# Fitting a nanobody to a charged surface with hydrophobic patches

This site on a putative phosphatase/kinase posed a problem of mixed chemistry. Its helices presented leucine, valine and phenylalanine side chains right beside loops bearing carboxylates and exposed backbone. A binder had to cover the greasy parts without stripping water from polar groups and leaving them unpaired.

The target sequence was: MTASTKFVPSRSTVGFWSQIGVPPRGRKLHEAIEAGFDYATYQKLANVTGIEKKELARITNIKSATLSRRAKDGKFSSEESDRLYRYAEVYNASLRLFEDDELKAFQWMHNPVKALGYVAPSDMLKTSAETEEVLSVIGRLEHGVFN

The starting nanobody (VHH) was: QVQLQESGGGLVQPGSSLRLSCAASGFDFGSQYMHWVRQAPGKGPEWVSIISPLGGSTNYATSVKGRFSISRDNPSKTLYLQMNSLRPEDSAVYYCARGPIIRPDDDGIHIRIDYRGQGTQVTVSS

Backbone model:
Amino acid sequence: MTASTKFVPSRSTVGFWSQIGVPPRGRKLHEAIEAGFDYATYQKLANVTGIEKKELARITNIKSATLSRRAKDGKFSSEESDRLYRYAEVYNASLRLFEDDELKAFQWMHNPVKALGYVAPSDMLKTSAETEEVLSVIGRLEHGVFN
Amino acid sequence: QVQLQESGGGLVQPGSSLRLSCAASGFDFGSQYMHWVRQAPGKGPEWVSIISPLGGSTNYATSVKGRFSISRDNPSKTLYLQMNSLRPEDSAVYYCARGPIIRPDDDGIHIRIDYRGQGTQVTVSS
């Protein structure tokens, strides 16, 4: 009998959405984005991923004056929440790519990537099309497809 | 109120081991990147080690790599530094700290400490 390689499930997908207070999927997720994420969600996302809060605002196109108002109001707009969700989604996908090595995932997210034309994944969140391109690259890299 | 309390320092001989502990309170410990930083007399602060919120990633200054090991226990809100093969140049006040990663580059990790404890003294002397 030959020994087989056992797949070890990633633990990060179980905990990540819960850590930042975002519904994992489905109608509750869509309703949460439409209603707008709580400011606490923004803080948790920055802390869990290790990104500075001002840098998270920059990559999600939330101006500093707007961020200050959201800190007082307690909620983001639907559009802002969608951009925050895109960052969270790509970060979570990168965790799977790096087998829960959070520091490697962060470094990959925030440095130029050859497969993306030497653009950082974090700079490709302006549109859903860009975000899907990043997710597609992650999927190809997970499965050993050469670029 | 955020609190970080280090313990486990002391006077030891070269080649000895020590384990530092840091008790955290007043924040969501399990959601934070945590660090050890040290400061020797007459020198600036030196970053020693980093650990990710879930403990999946660690990194070390080249001066301690292979000798020191950072770990965390999120249920007890405690950060650890296991220090083996201690040398006189490791003598310093060791601080438990938290803070985000500033845009990493190919050669290293740049961090900003937003809070640190009062420190614990480690003295390695024959």
């Amino acid at each position: 009998m030959t020994a087989s390689t056992k797949f070890v499930p990633s633990r990060s997908t179980v905990g990540f959405w819960s850590q930042i207070g975002v519904p994992p999927r489905g109608r509750k997720l869509h309703e949460a984005i439409e209603a707008g994420f709580d400011y606490a969600t923004y803080q948790k996302l920055a802390n869990v991923t290790g990104i500075e809060k001002k840098e998270l605002a920059r990559i999600t196109n939330i101006k500093s004056a707007t961020l200050s108002r959201r800190a007082k109001d307690g909620k983001f707009s639907s559009e802002e929440s969608d951009r925050l969700y895109r960052y969270a989604e790509v970060y979570n996908a990168s965790l799977r790519l790096f087998e829960d090595d959070e520091l490697k995932a962060f470094q990959w997210m925030h440095n130029p990537v050859k497969a993306l034309g030497y653009v950082a994944p974090s700079d490709m969140l302006k549109t859903s099309a860009e975000t899907e391109e990043v997710l597609s690259v992650i999927g190809r890299l997970e499965h050993g497809v050469f670029n | 109120q955020v609190q970080l309390q280090e313990s486990g320092g002391g006077l030891v001989q070269p080649g000895s081991s020590l384990r530092l502990s840091c008790a955290a309170s007043g924040f969501d410990f399990g959601s934070q990147y945590m660090h050890w930083v040290r400061q020797a007399p007459g020198k600036g602060p030196e970053w020693v080690s980093i650990i990710s919120p879930l403990g999946g990633s660690t990194n070390y200054a080249t001066s301690v790599k292979g000798r020191f090991s950072i770990s965390r226990d999120n249920p007890s809100k405690t950060l650890y530094l296991q220090m083996n093969s201690l040398r006189p140049e490791d003598s310093a006040v060791y601080y438990c700290a938290r803070g985000p990663i500033i845009r990493p580059d190919d050669d290293g990790i740049h961090i900003r400490i937003d809070y640190r404890g009062q420190g614990t003294q480690v003295t390695v002397s024959s």

All structures and binding effects here were computed, not measured. Numbering runs sequentially along each chain and follows no antibody scheme. Each candidate carried one or more replacements in the incumbent, the best binder up to that point.

In the starting model, the binder's CDR1 lay along target Asn47, Val48 and Gly50. CDR2 met target Gln19, Val48 and the stretch from Asp101 to Leu103. CDR3 reached target Phe106 and His110 and formed salt bridges with target Glu52 and Glu55.

## CDR2 and CDR3 beside the acidic patches

The Gly56His+Ile101Tyr variant was predicted to be a far weaker binder than the starting design. Binder Gly56 had only grazed target Asp100 and Glu102, whereas binder Ile101 had rested against target Phe106 and shared a backbone hydrogen bond with target Gly50. The candidate could not be placed reliably on the target, and this comparison alone could not separate the two replacements. The starting design remained the incumbent.

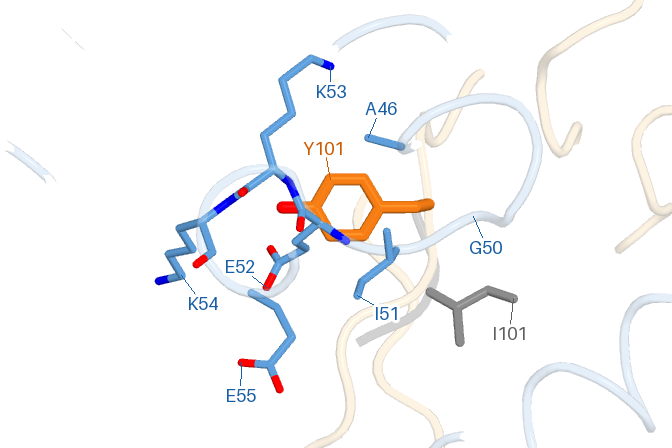
Ile101Tyr is overlaid on the earlier pose near target Gly50, Ile51 and Glu52, with the old side chain gray, the new one orange and target residues blue. Each close-up shows one of several predicted models, with close polar atoms joined by dashes; only those that persist from model to model count as bonds in the text.

For Arg103Phe, the call was that predicted binding went down. Binder Arg103 had formed a salt bridge with target Glu55, while also sitting near the like charge of target Arg58. Phenylalanine would remove both attraction and repulsion, so the attraction may have mattered more. No dependable pose emerged to check that reading, and arginine stayed.

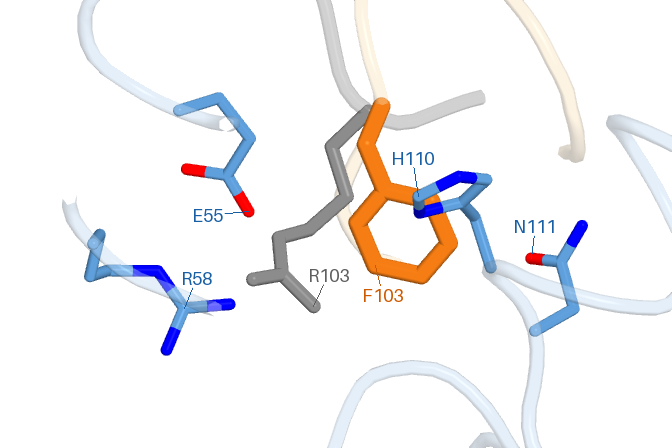
Arg103Phe is shown with target Glu55, Arg58, His110 and Asn111.

With Gly56His alone, the binder's predicted affinity rose. Where glycine had hardly engaged the target, histidine lay against target Arg11 and made a backbone hydrogen bond to it, apparently outweighing the loss of packing between binder Ser57 and target Asp101. This candidate became the incumbent. It also pointed to Ile101Tyr as the likely cause of the earlier pair's decline.

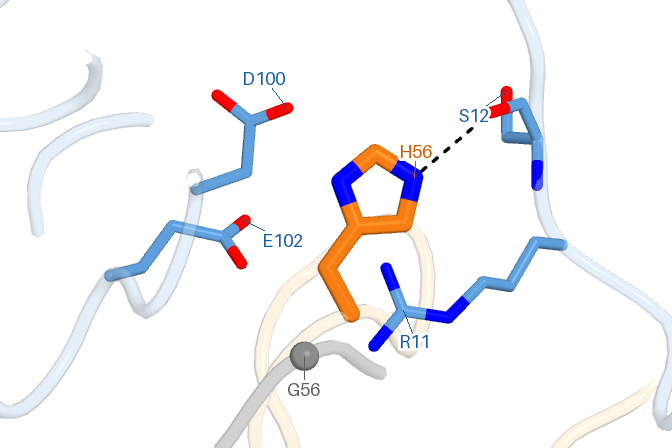
Gly56His is shown with target Arg11, Ser12, Asp100 and Glu102.

## Around target Gly50 and Glu102

The Tyr33Leu variant was computed to bind far more weakly than the incumbent. Binder Tyr33 had lain against target Gly50 and Leu103, and the leucine version found no convincing position. Glycine leaves the backbone exposed for a flat ring to cover, a job that a shorter, branched side chain probably did poorly. Tyrosine was retained.

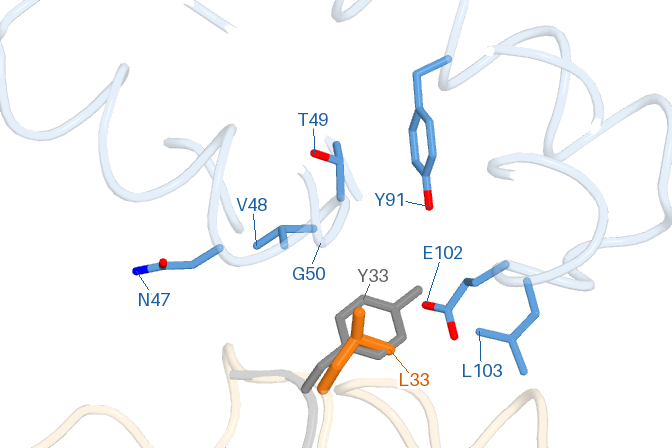
Tyr33Leu is shown with target Val48, Thr49, Gly50 and Leu103.

The call on His56Gly+Asp105Thr was that modelled binding dropped sharply. Returning binder position 56 to glycine gave up the contacts with target Arg11 in exchange for a backbone hydrogen bond to target Glu102. Binder residue 105 merely brushed target Asn111, whether as aspartate or threonine. Undoing the histidine gain plausibly explained part of the drop, but the contacts did not explain its full size. Neither replacement was kept.

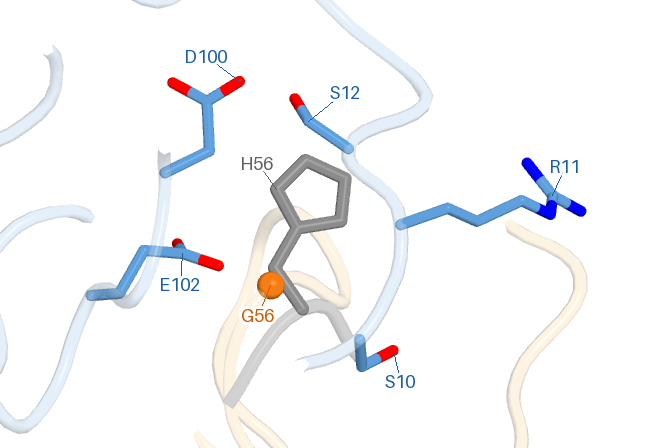
His56Gly is shown with target Ser10, Arg11, Asp100 and Glu102.

When Pro100Lys was introduced, the binder's expected affinity fell. Proline had rested on target Glu52. Lysine kept that contact, reached target Gly50 and Ile51, and lay against and hydrogen-bonded to target Asn47, so the contacts alone would have suggested a gain. One possible explanation is that proline's ring held CDR3 in a useful shape that flexible lysine could not maintain. Proline stayed.

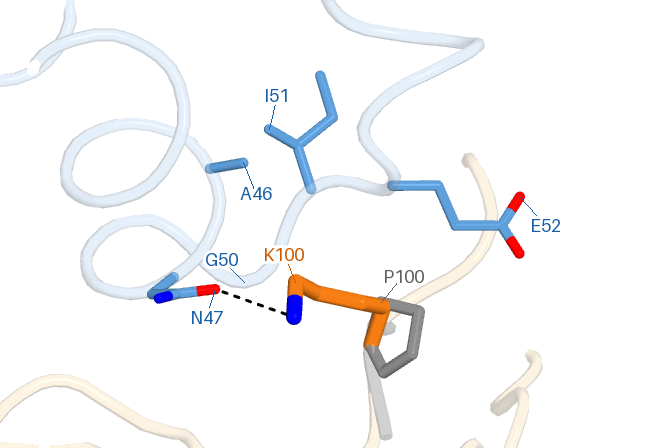
Pro100Lys is shown with target Asn47, Gly50, Ile51 and Glu52.

The Ser52Phe variant was a far weaker binder than the incumbent in the prediction, and was set aside. Binder Ser52 had nestled against target Glu102 and hydrogen-bonded to it. A small hydroxyl suits a nearby carboxylate, whereas a phenyl ring offers no donor and needs much more room. Either difference could have mattered, but the candidate gave no trustworthy pose to distinguish them.

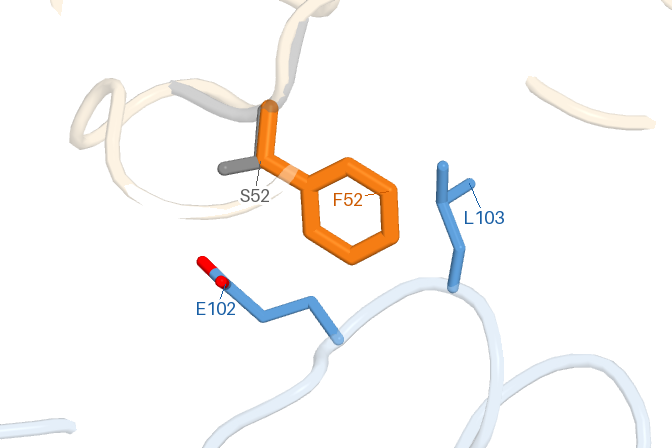
Ser52Phe is overlaid on the earlier pose beside target Glu102 and Leu103.

For Pro53Thr+Arg112Thr, predicted binding was down by a wide margin. Binder Pro53 had contacted target Val48, and binder Arg112 had formed a salt bridge with target Glu52 despite the nearby positive charge of target Lys54. The pair removed a rigid nonpolar contact and a charge pairing together, so neither could be blamed individually. The resulting complex was uncertain, and the incumbent stood.

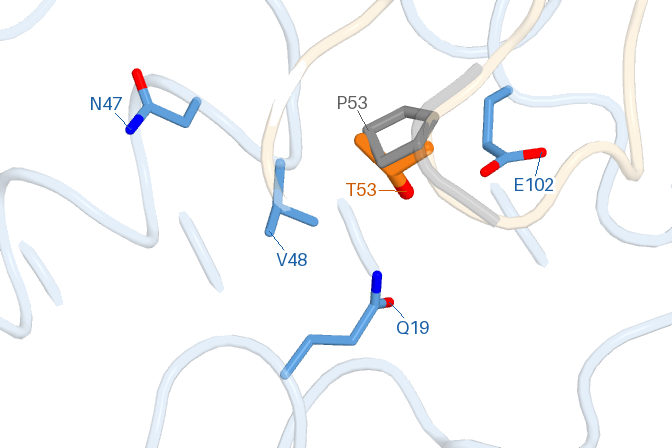
Pro53Thr is overlaid on the earlier pose near target Gln19, Asn47, Val48 and Glu102.

## The hydrophobic side chains on the target's helices

With Leu54Ile, the binder's computed affinity fell steeply. Binder Leu54 had sat against target Val14 and Gln19, while the isoleucine candidate had no well-defined placement. Isoleucine has the same volume but branches closer to the backbone, which may have been awkward for CDR2 as it was arranged in this incumbent. The contacts offered no firmer explanation, and leucine stayed.

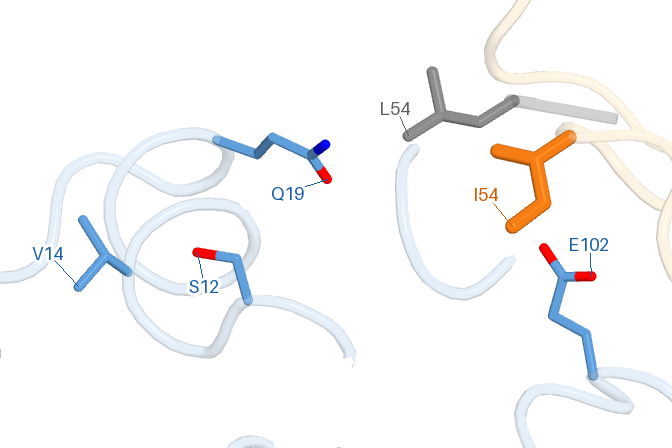
Leu54Ile is shown with target Ser12, Val14, Gln19 and Glu102.

The Ile101Arg variant was predicted to bind far more weakly than the incumbent, and was dropped. Isoleucine had supplied nonpolar contact with target Phe106 while its backbone bonded to target Gly50. With arginine, as with the earlier tyrosine-containing pair, the binder could not be positioned with confidence. Together, these results suggested that binder position 101 favored a compact hydrophobic side chain over a long charged one or a bulky ring.

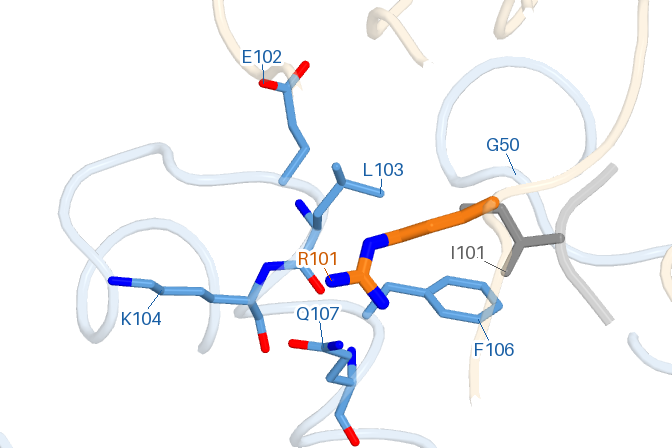
Ile101Arg is overlaid on the earlier pose near target Gly50, Leu103, Phe106 and Gln107.

The call for Asn59Met was flat, with predicted binding about the same. Asparagine had skimmed target Leu103, and methionine made only glancing contact with target Leu103 and Gln107. Binder position 59 seemed too peripheral for extra hydrophobicity to pay off, and the incumbent kept asparagine.

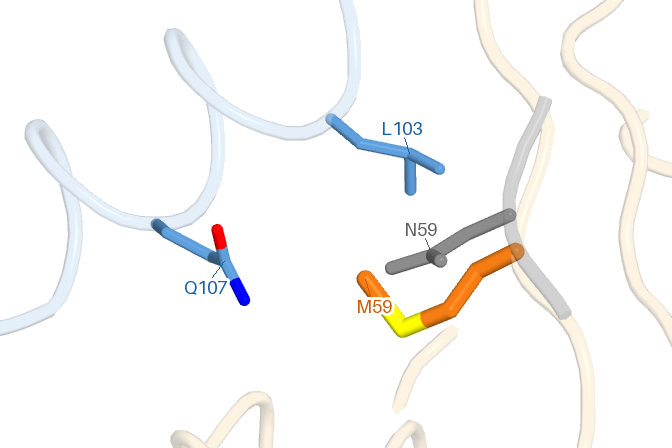
Asn59Met is shown with target Leu103 and Gln107.

## CDR1 and the CDR2 turn

Once Ser31Asp was made, the binder's predicted affinity rose. In the incumbent, serine had been only loosely in touch with target Asn47 and Val48. Aspartate settled against target Val48 and made a backbone-to-backbone hydrogen bond with it, a bond also seen in the starting model. Elsewhere, binder Gly30 gained a backbone hydrogen bond to target Gln19, and binder Arg112 gained packing against target Glu52. The aspartate formed no salt bridge, so better seating of the loop was a likelier explanation than charge pairing. This candidate became the incumbent.

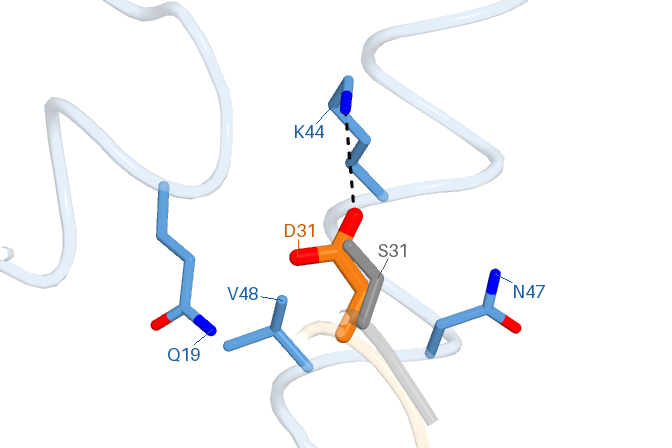
Ser31Asp is shown with target Gln19, Lys44, Asn47 and Val48.

The Gly55Phe variant was modelled as a far stronger binder than the incumbent. Glycine had made no consistent contact. Phenylalanine lay against target Ser10, Asp100 and Glu102, with a backbone hydrogen bond to that glutamate. Its binder neighbor Leu54 also gained contact with target Phe16 and Val48, plus its own backbone hydrogen bond to target Glu102.

In exchange, binder His56 lost its packing against target Arg11, while target Leu103 lost its contact with binder Tyr33 and its hydrogen bond with binder Ser57. The ring apparently filled unused space and reseated the turn, covering more surface while the backbone attended to the glutamate. Phe55 was carried forward.

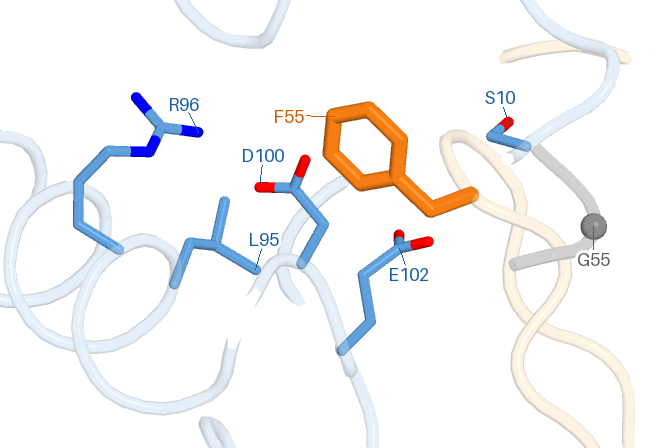
Gly55Phe is shown with the old binder overlaid on the new pose, near target Ser10, Leu95, Arg96, Asp100 and Glu102.

## The target's Leu103 helix and neighboring surfaces

For Pro104Leu+Ile111Val, the call was that computed binding went up. Binder Pro104 had contacted target Phe106, Gln107 and His110. Leucine traded target His110 for target Leu103, keeping the other contacts and the backbone hydrogen bond to target Asn111. Binder residue 111 had no persistent contact in either form.

Binder Ser57 also regained its contact with target Asp101 and its hydrogen bond to the backbone of target Leu103, and binder Pro100 reached target Ile51. Leucine against a hydrophobic helix face made chemical sense, but an indirect contribution from the valine could not be excluded. Both replacements entered the incumbent.

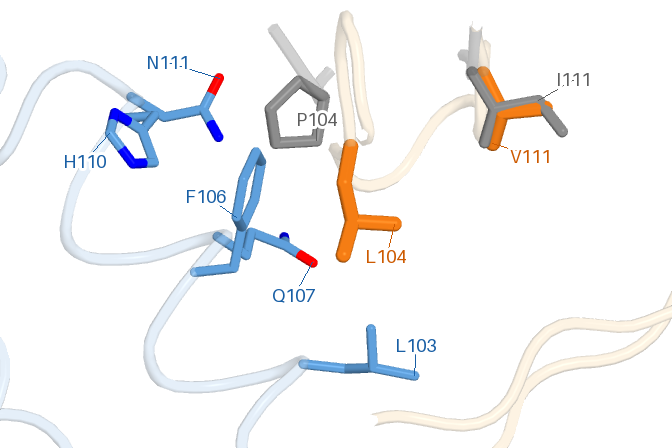
Pro104Leu+Ile111Val is shown with target Leu103, Phe106, Gln107, His110 and Asn111.

With Tyr33Phe, the binder's expected affinity held steady. Phenylalanine preserved tyrosine's contact with target Gly50 and added target Thr49 and Leu103, while binder Ile102 lost contact with target Glu52. Set beside the earlier leucine result, this suggested that the aromatic ring mattered more than its hydroxyl. The incumbent kept tyrosine.

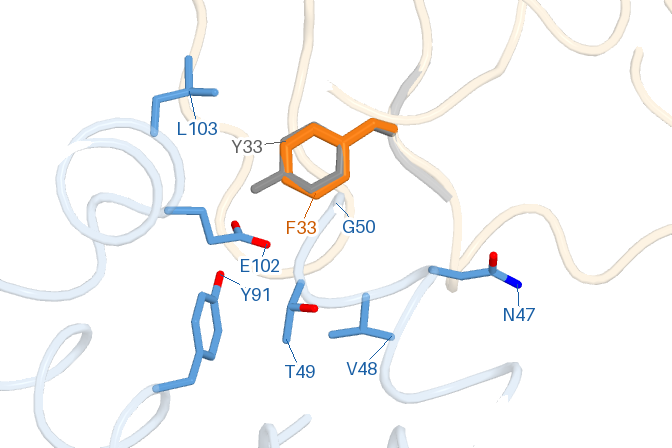
Tyr33Phe is shown with target Thr49, Gly50, Tyr91 and Leu103.

The Leu54Ile variant of this later incumbent was essentially no different from it in predicted binding. Isoleucine retained contact with target Phe16, Gln19 and Val48, and kept the backbone hydrogen bond to target Glu102 though not the packing against it. Binder Gly30 gained a backbone hydrogen bond to target Gln19, and binder Phe55 reached target Arg11.

A replacement that had been very costly was now tolerated, perhaps because binder Phe55 helped seat the turn, although other positions had changed in between as well. Leucine was retained.

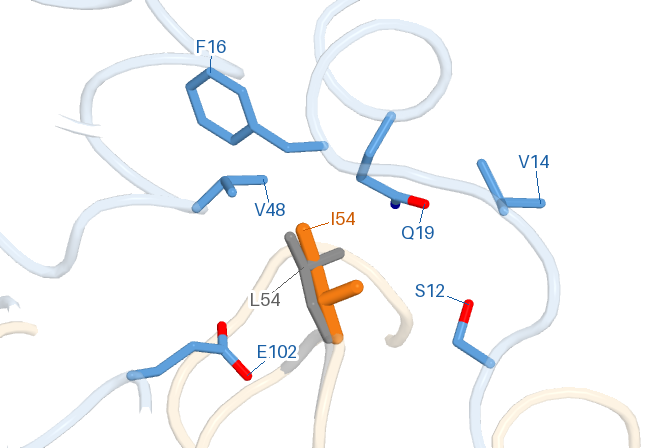
Leu54Ile is shown with target Val14, Phe16, Gln19, Val48 and Glu102.

The call on Asp106Ser was that modelled binding stayed flat. Binder Asp106 had hydrogen-bonded to target Gln107, which the shorter serine scarcely reached. That bond apparently added little, as often happens when water can substitute for a polar partner. Aspartate stayed.

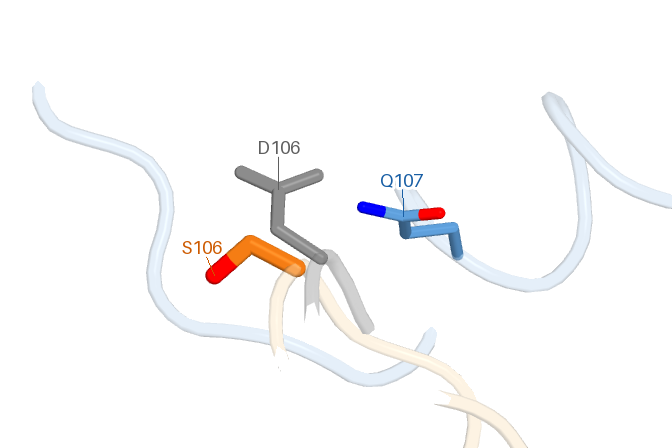
Asp106Ser is shown with target Gln107.

## The interface as a whole

The best design overall carried Ser31Asp+Gly55Phe+Gly56His+Pro104Leu+Ile111Val. It was predicted to bind far better than the starting nanobody, and its interface was modelled with confidence.

Its sequence was: QVQLQESGGGLVQPGSSLRLSCAASGFDFGDQYMHWVRQAPGKGPEWVSIISPLFHSTNYATSVKGRFSISRDNPSKTLYLQMNSLRPEDSAVYYCARGPIIRLDDDGIHVRIDYRGQGTQVTVSS

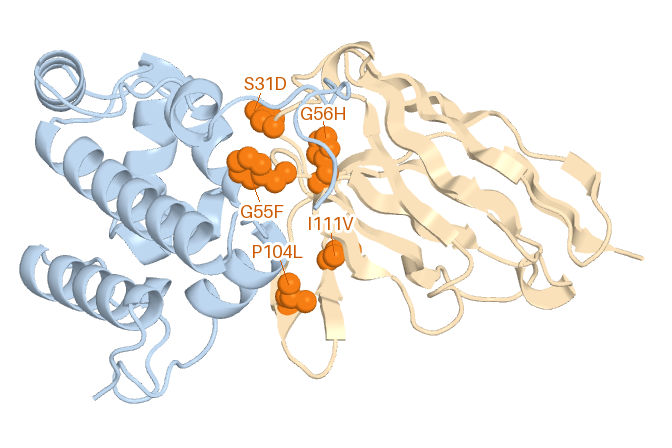
The whole final complex is shown with the target pale blue, the binder pale orange and the side chains that differ from the start as orange spheres.

In the binder's CDR2, the predictions favored surrounding target Glu102 with hydrogen bonds, from a small Ser52 side chain and the backbone of positions 54 to 56. They preferred phenylalanine at 55 and histidine at 56 over glycine, with an aliphatic residue at 54 facing target Phe16 and Val48. Leucine was the safer choice there, since tolerance of isoleucine depended on the rest of the binder.

In CDR1, they favored Asp31 with its backbone paired to target Val48, and an aromatic ring at 33 over target Gly50. In CDR3, they favored Pro100, a compact hydrophobic Ile101 against target Phe106, and Leu104 on the same helix, tested only together with binder Val111. Binder Arg103 was preferred to phenylalanine in the starting design, and binder Arg112 kept its salt bridge to target Glu52, though its value was never isolated. Binder positions 59 and 106 tolerated the replacements tried.

The predictions argued against putting a bulky ring at binder position 52, losing the ring at 33, exchanging proline for lysine at 100, placing a large or charged side chain at 101, or giving up Pro53 and Arg112 together.